Target, a MerR family DNA-binding transcriptional regulator from Niallia taxi: MGLTISEVAEKTGISPHTLRSYEKEGLVPTVNRDHNGIRIYEDYYLEWLSFRVCLRSRNMPLSEMKKYVELTQ

Starting nanobody: QVQLVESGGGLVQAGGTLKLSCAASGSTFGIVSMAWYRQAPGKQRELVASIINVGIIKYADSVKGRFTISKDNAENTLYLRMNSLKPEDTAVYYCKARQIAGGRRYSYWGQGTQVTVSS

The site is largely helical, around target Asp43 to Arg58. The binder's Phe29, Val32, Ile52, Val54, Ile56 and Ile100 supply nonpolar contacts. Its Lys58 forms a salt bridge with target Asp43, and its Arg98 and Arg105 with target Glu47. Numbering is sequential along each chain, without an antibody scheme.

All structures and binding effects here are computed, not measured. Mutations are always in the binder. Each mutant is compared with the baseline, the best design so far.

## Mutant 1

Q: What does p.Gly103Tyr do in CDR3?

A: It is predicted to be neutral. Like glycine, the tyrosine only grazes the target near Trp48 and Thr72.

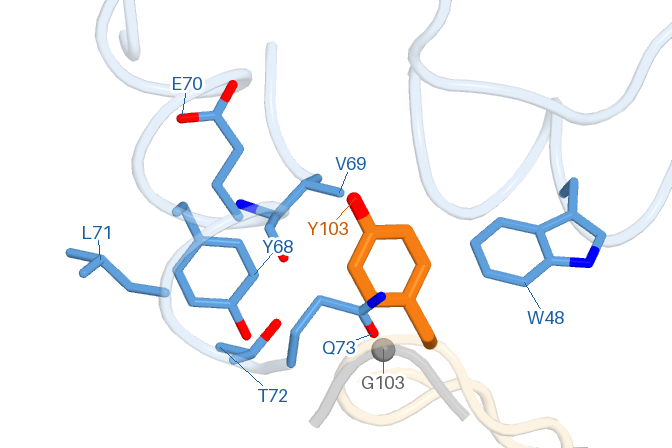
p.Gly103Tyr near target Trp48, Tyr68 and Thr72, with the old side chain gray, the new orange and target residues blue. Throughout, dashed lines are the polar contacts of just the one model drawn; the text counts only contacts that most of the models share.

## Mutant 2

Q: What follows a charge reversal in CDR3, p.Arg105Glu?

A: The mutant ranks about level. The salt bridge to target Glu47 goes, but hydrogen bonds to target Tyr44 and Trp48 may compensate.

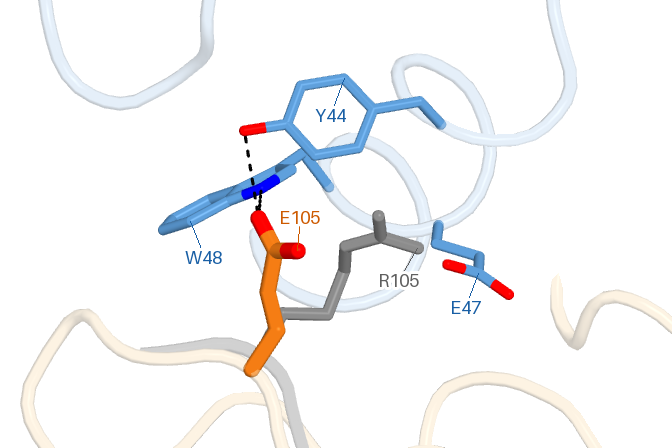
p.Arg105Glu with target Tyr44, Glu47 and Trp48.

## Mutant 3

Q: How do p.Ile52Phe in CDR2 and p.Gly102Asn in CDR3 fare together?

A: Little change in affinity is expected. Phenylalanine keeps isoleucine's contacts with target Asp43, Leu46 and Glu47, while asparagine only brushes target Tyr68.

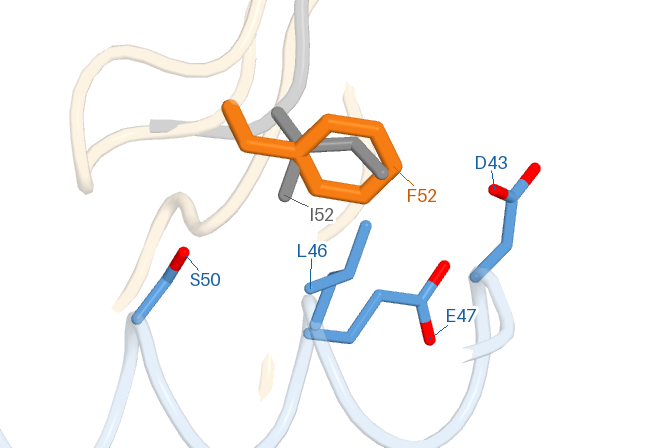
p.Ile52Phe with target Asp43, Leu46, Glu47 and Ser50.

## Mutant 4

Q: What is the effect of p.Arg104Asn in CDR3?

A: It scores alongside the baseline. Arginine has no stable contact to lose, and asparagine just skims target Thr72.

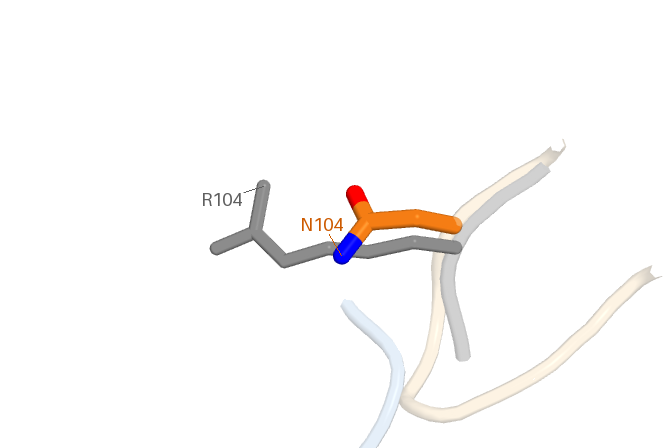
p.Arg104Asn, with no target residue close enough to draw.

## Mutant 5

Q: What about p.Gly103His with p.Arg105Met?

A: The pair is predicted to be neutral. Histidine rests against target Glu70, and methionine against target Tyr44, Glu47 and Trp48. These gains may be offset by losses, including arginine's salt bridge.

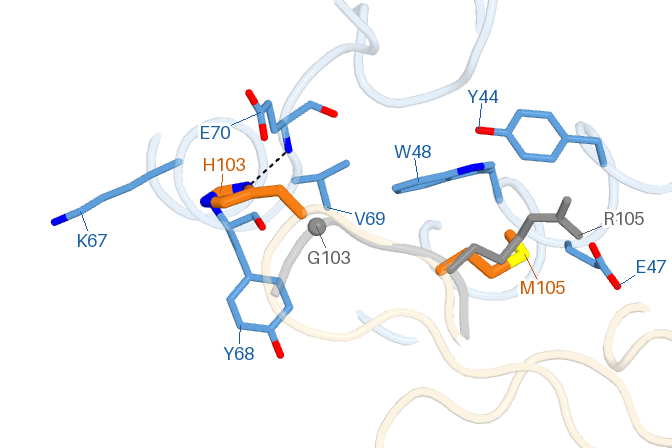
p.Gly103His and p.Arg105Met near target Tyr44, Glu47, Trp48 and Glu70.

## Mutant 6

Q: How does the nonpolar p.Arg104Ile compare?

A: The ranking holds. Neither side chain settles against the target, which probably explains this position's tolerance.

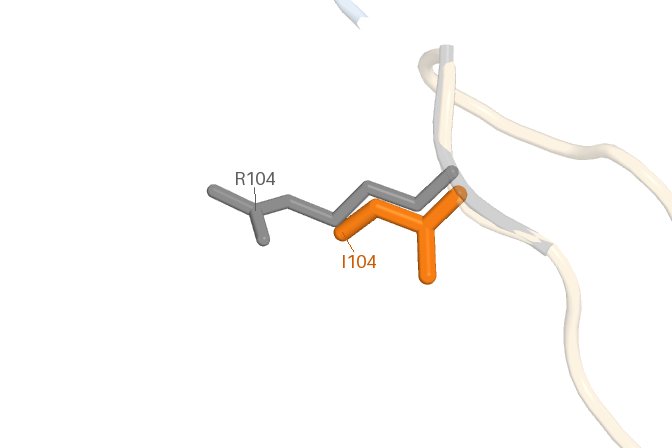
p.Arg104Ile, with no target residue within drawing range.

## Mutant 7

Q: What happens with p.Val32Gly in CDR1?

A: It scores far below the baseline. Valine nestles against target Glu47, Ser50 and Phe51, whereas glycine hardly reaches the helix. Removing the side chain probably leaves a gap and loosens the loop.

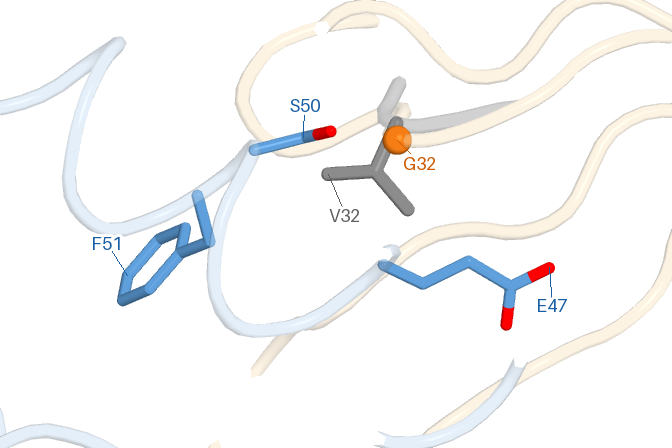
p.Val32Gly with target Glu47, Ser50 and Phe51.

## Mutant 8

Q: What does p.Arg105Phe do?

A: It is expected to enhance affinity and becomes the baseline. The salt bridge is lost, but the ring lies against target Tyr44, Glu47 and Trp48. Methionine reached the same residues in a neutral double mutant, so a flat, rigid shape may be what suits this aromatic patch.

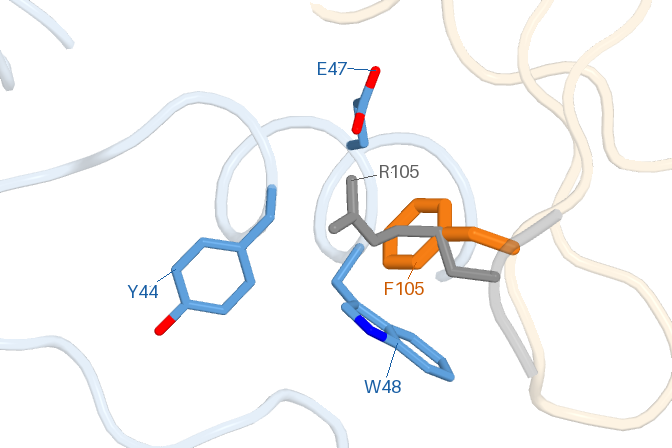
p.Arg105Phe with target Tyr44, Glu47 and Trp48.

## Mutant 9

Q: With binder Phe105 in place, what do p.Gly102Asn and p.Gly103Tyr do?

A: Together they are predicted to be beneficial, and both are carried forward. Position 102, previously without stable contact, makes a backbone hydrogen bond to target Tyr68. Where glycine only grazed the surface, tyrosine hydrogen-bonds to target Glu64 and lies against it and target Lys67, Tyr68 and Leu71. Both mutations appeared earlier in neutral mutants, so the gain may depend on their pairing or on binder Phe105.

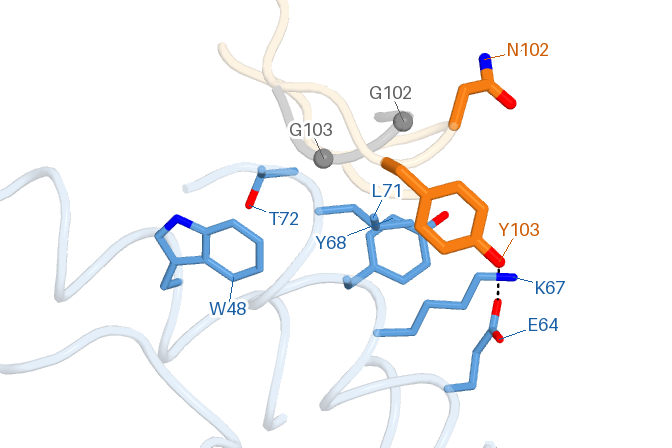
p.Gly102Asn and p.Gly103Tyr near target Glu64, Lys67, Tyr68 and Leu71.

## Mutant 10

Q: How does p.Asn53Asp in CDR2 fare?

A: It ranks much the same. A backbone hydrogen bond to target Ser50 fades to a faint contact, apparently at little cost.

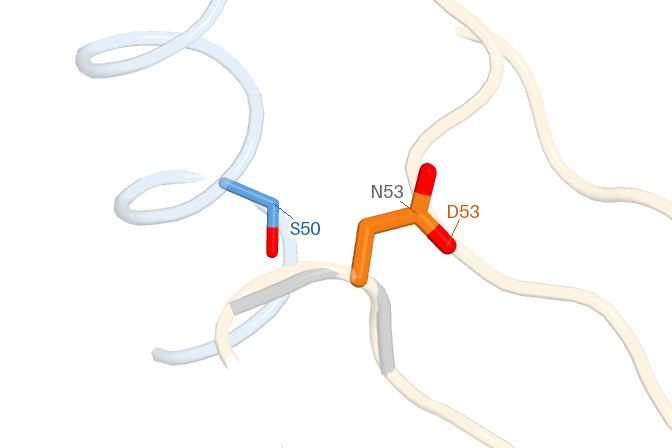
p.Asn53Asp beside target Ser50.

## Mutant 11

Q: What follows from p.Tyr103Asp?

A: It is expected to reduce affinity sharply. The short, charged aspartate loses tyrosine's hydrogen bond and packing, and binder Ile100 and Asn102 lose their hold on target Tyr68. In this setting, the ring seems to anchor the loop.

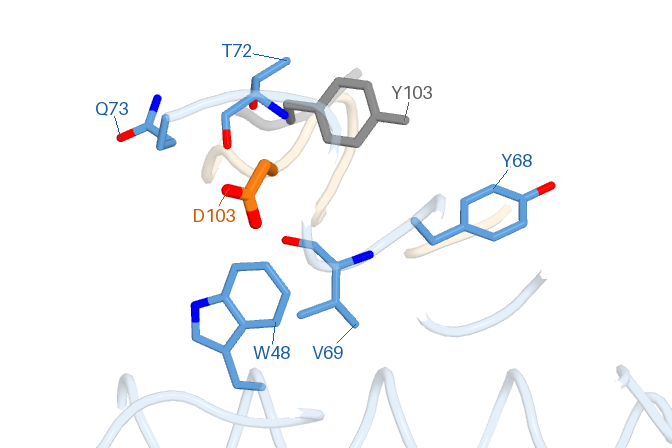
p.Tyr103Asp near target Trp48, Tyr68 and Thr72, with the old binder laid onto the new pose.

## Mutant 12

Q: What results from combining p.Val32Pro and p.Phe105Tyr?

A: The mutant ranks far worse. Proline keeps valine's contact with target Glu47 but loses target Ser50 and Phe51. Tyrosine hydrogen-bonds to target Glu47 but no longer lies against target Trp48. Either change could be responsible.

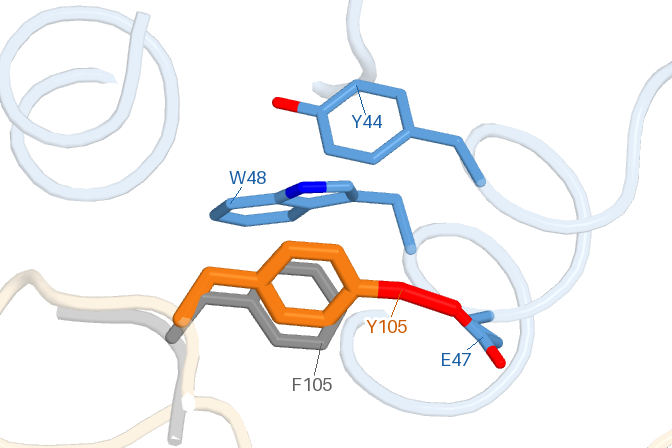
p.Phe105Tyr with target Tyr44, Glu47 and Trp48.

## Mutant 13

Q: What about p.Gly30Ser in CDR1 with p.Asn102Asp?

A: The predicted effect is neutral. Serine sits closer against target Phe51 than glycine does. Aspartate preserves the bond to target Tyr68, plausibly because it involves the backbone.

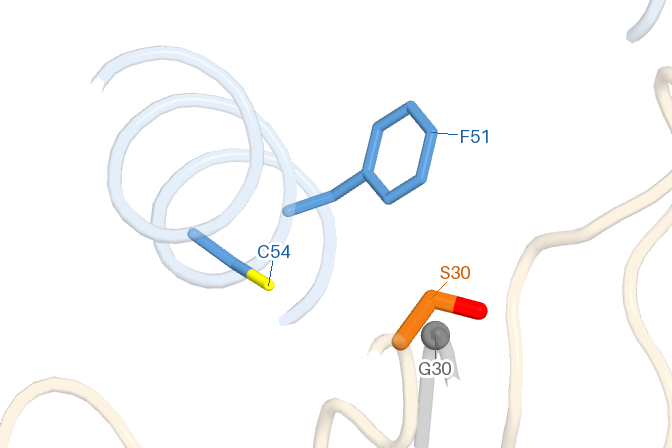
p.Gly30Ser with target Phe51 and Cys54.

## Mutant 14

Q: How do p.Ile52Leu and p.Arg104His compare with the baseline?

A: They score below it. Leucine keeps target Leu46 and Glu47 but loses Asp43, while histidine, like arginine, only skims target Thr72. Position 104 has been tolerant, so leucine is the likelier cause, though it is not tested alone.

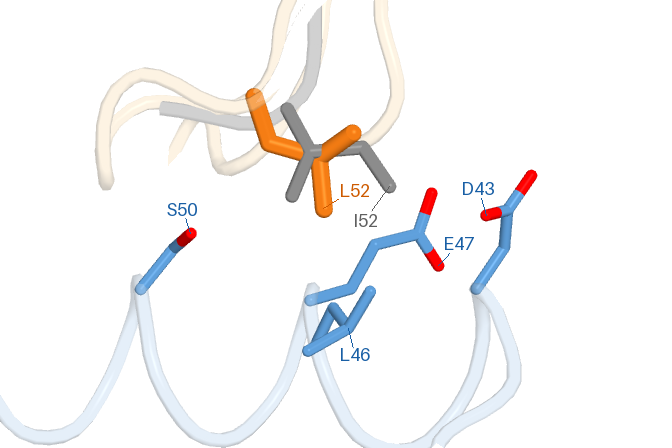
p.Ile52Leu with target Asp43, Leu46, Glu47 and Ser50.

## Mutant 15

Q: What is the effect of p.Phe105Trp?

A: It scores above the baseline and replaces it. The larger ring retains target Tyr44, Glu47 and Trp48 and also reaches target Thr72, which gains a backbone hydrogen bond with binder Tyr103. Tryptophan seems to span the two target helices.

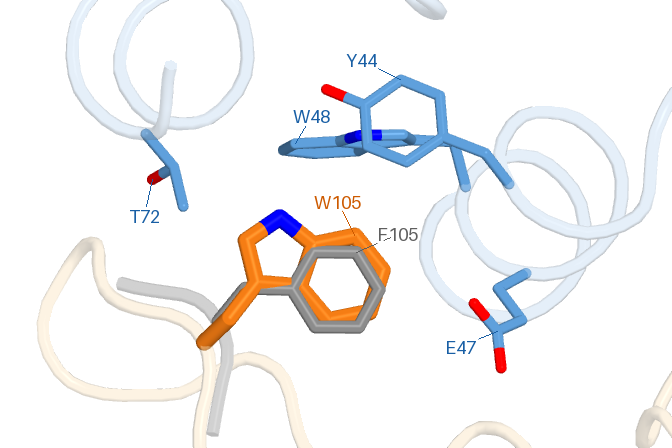
p.Phe105Trp with target Tyr44, Glu47, Trp48 and Thr72.

## Mutant 16

Q: What does the polar p.Ile52Asn do?

A: It is predicted to be strongly deleterious. Isoleucine's packing against target Asp43, Leu46 and Glu47 gives way to glancing contacts. Target Ser50 also trades its bond with binder Val54 for others nearby, suggesting that CDR2 shifts without a well-fitting nonpolar support.

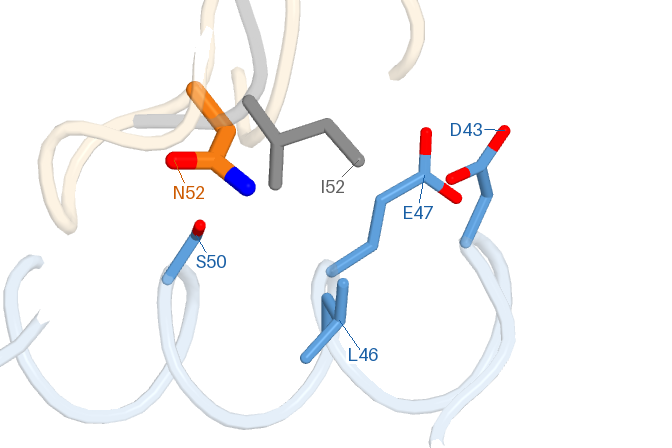
p.Ile52Asn with target Asp43, Leu46, Glu47 and Ser50.

## Mutant 17

Q: How does p.Trp105Leu fare?

A: It ranks much worse. Of tryptophan's target partners, leucine keeps only Tyr44, and binder Ile100 loses target Tyr68. Being nonpolar is apparently insufficient without the ring's breadth.

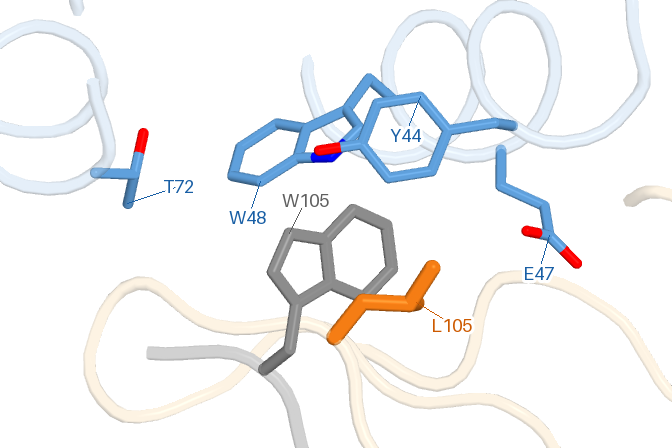
p.Trp105Leu with target Tyr44, Glu47, Trp48 and Thr72.

## The final design

The best design is mutant 15, carrying p.Gly102Asn, p.Gly103Tyr and p.Arg105Trp relative to the start. It ranks far better than the starting nanobody, and its interface is predicted with confidence.

Final sequence: QVQLVESGGGLVQAGGTLKLSCAASGSTFGIVSMAWYRQAPGKQRELVASIINVGIIKYADSVKGRFTISKDNAENTLYLRMNSLKPEDTAVYYCKARQIANYRWYSYWGQGTQVTVSS

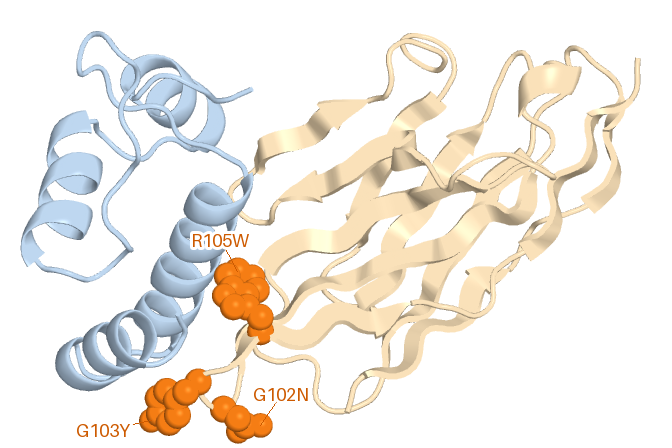
The whole final complex, target pale blue and binder pale orange, with side chains that differ from the start as orange spheres.

## What the target wants

The predictions favor aromatic side chains in CDR3. Tryptophan does best at binder position 105, covering target Tyr44, Glu47, Trp48 and Thr72. Tyrosine at 103, accompanied by Asn102 or Asp102, extends the interface to target Glu64, Lys67, Tyr68 and Leu71.

They also favor keeping nonpolar packing along the central target helix, with binder Val32 against target Ser50 and Phe51, and binder Ile52 against target Asp43, Leu46 and Glu47. Binder Phe29, Ser33, Val54, Ile56, Lys58, Arg98 and Ile100 contact the target throughout most of the series, but are never mutated, so their preferences are untested.

The changes tried at binder positions 30, 53 and 104 bring no predicted gain. The predictions argue against glycine at 32, asparagine at 52, aspartate at 103 and leucine at 105, and against pairing Pro32 with Tyr105 or Leu52 with His104.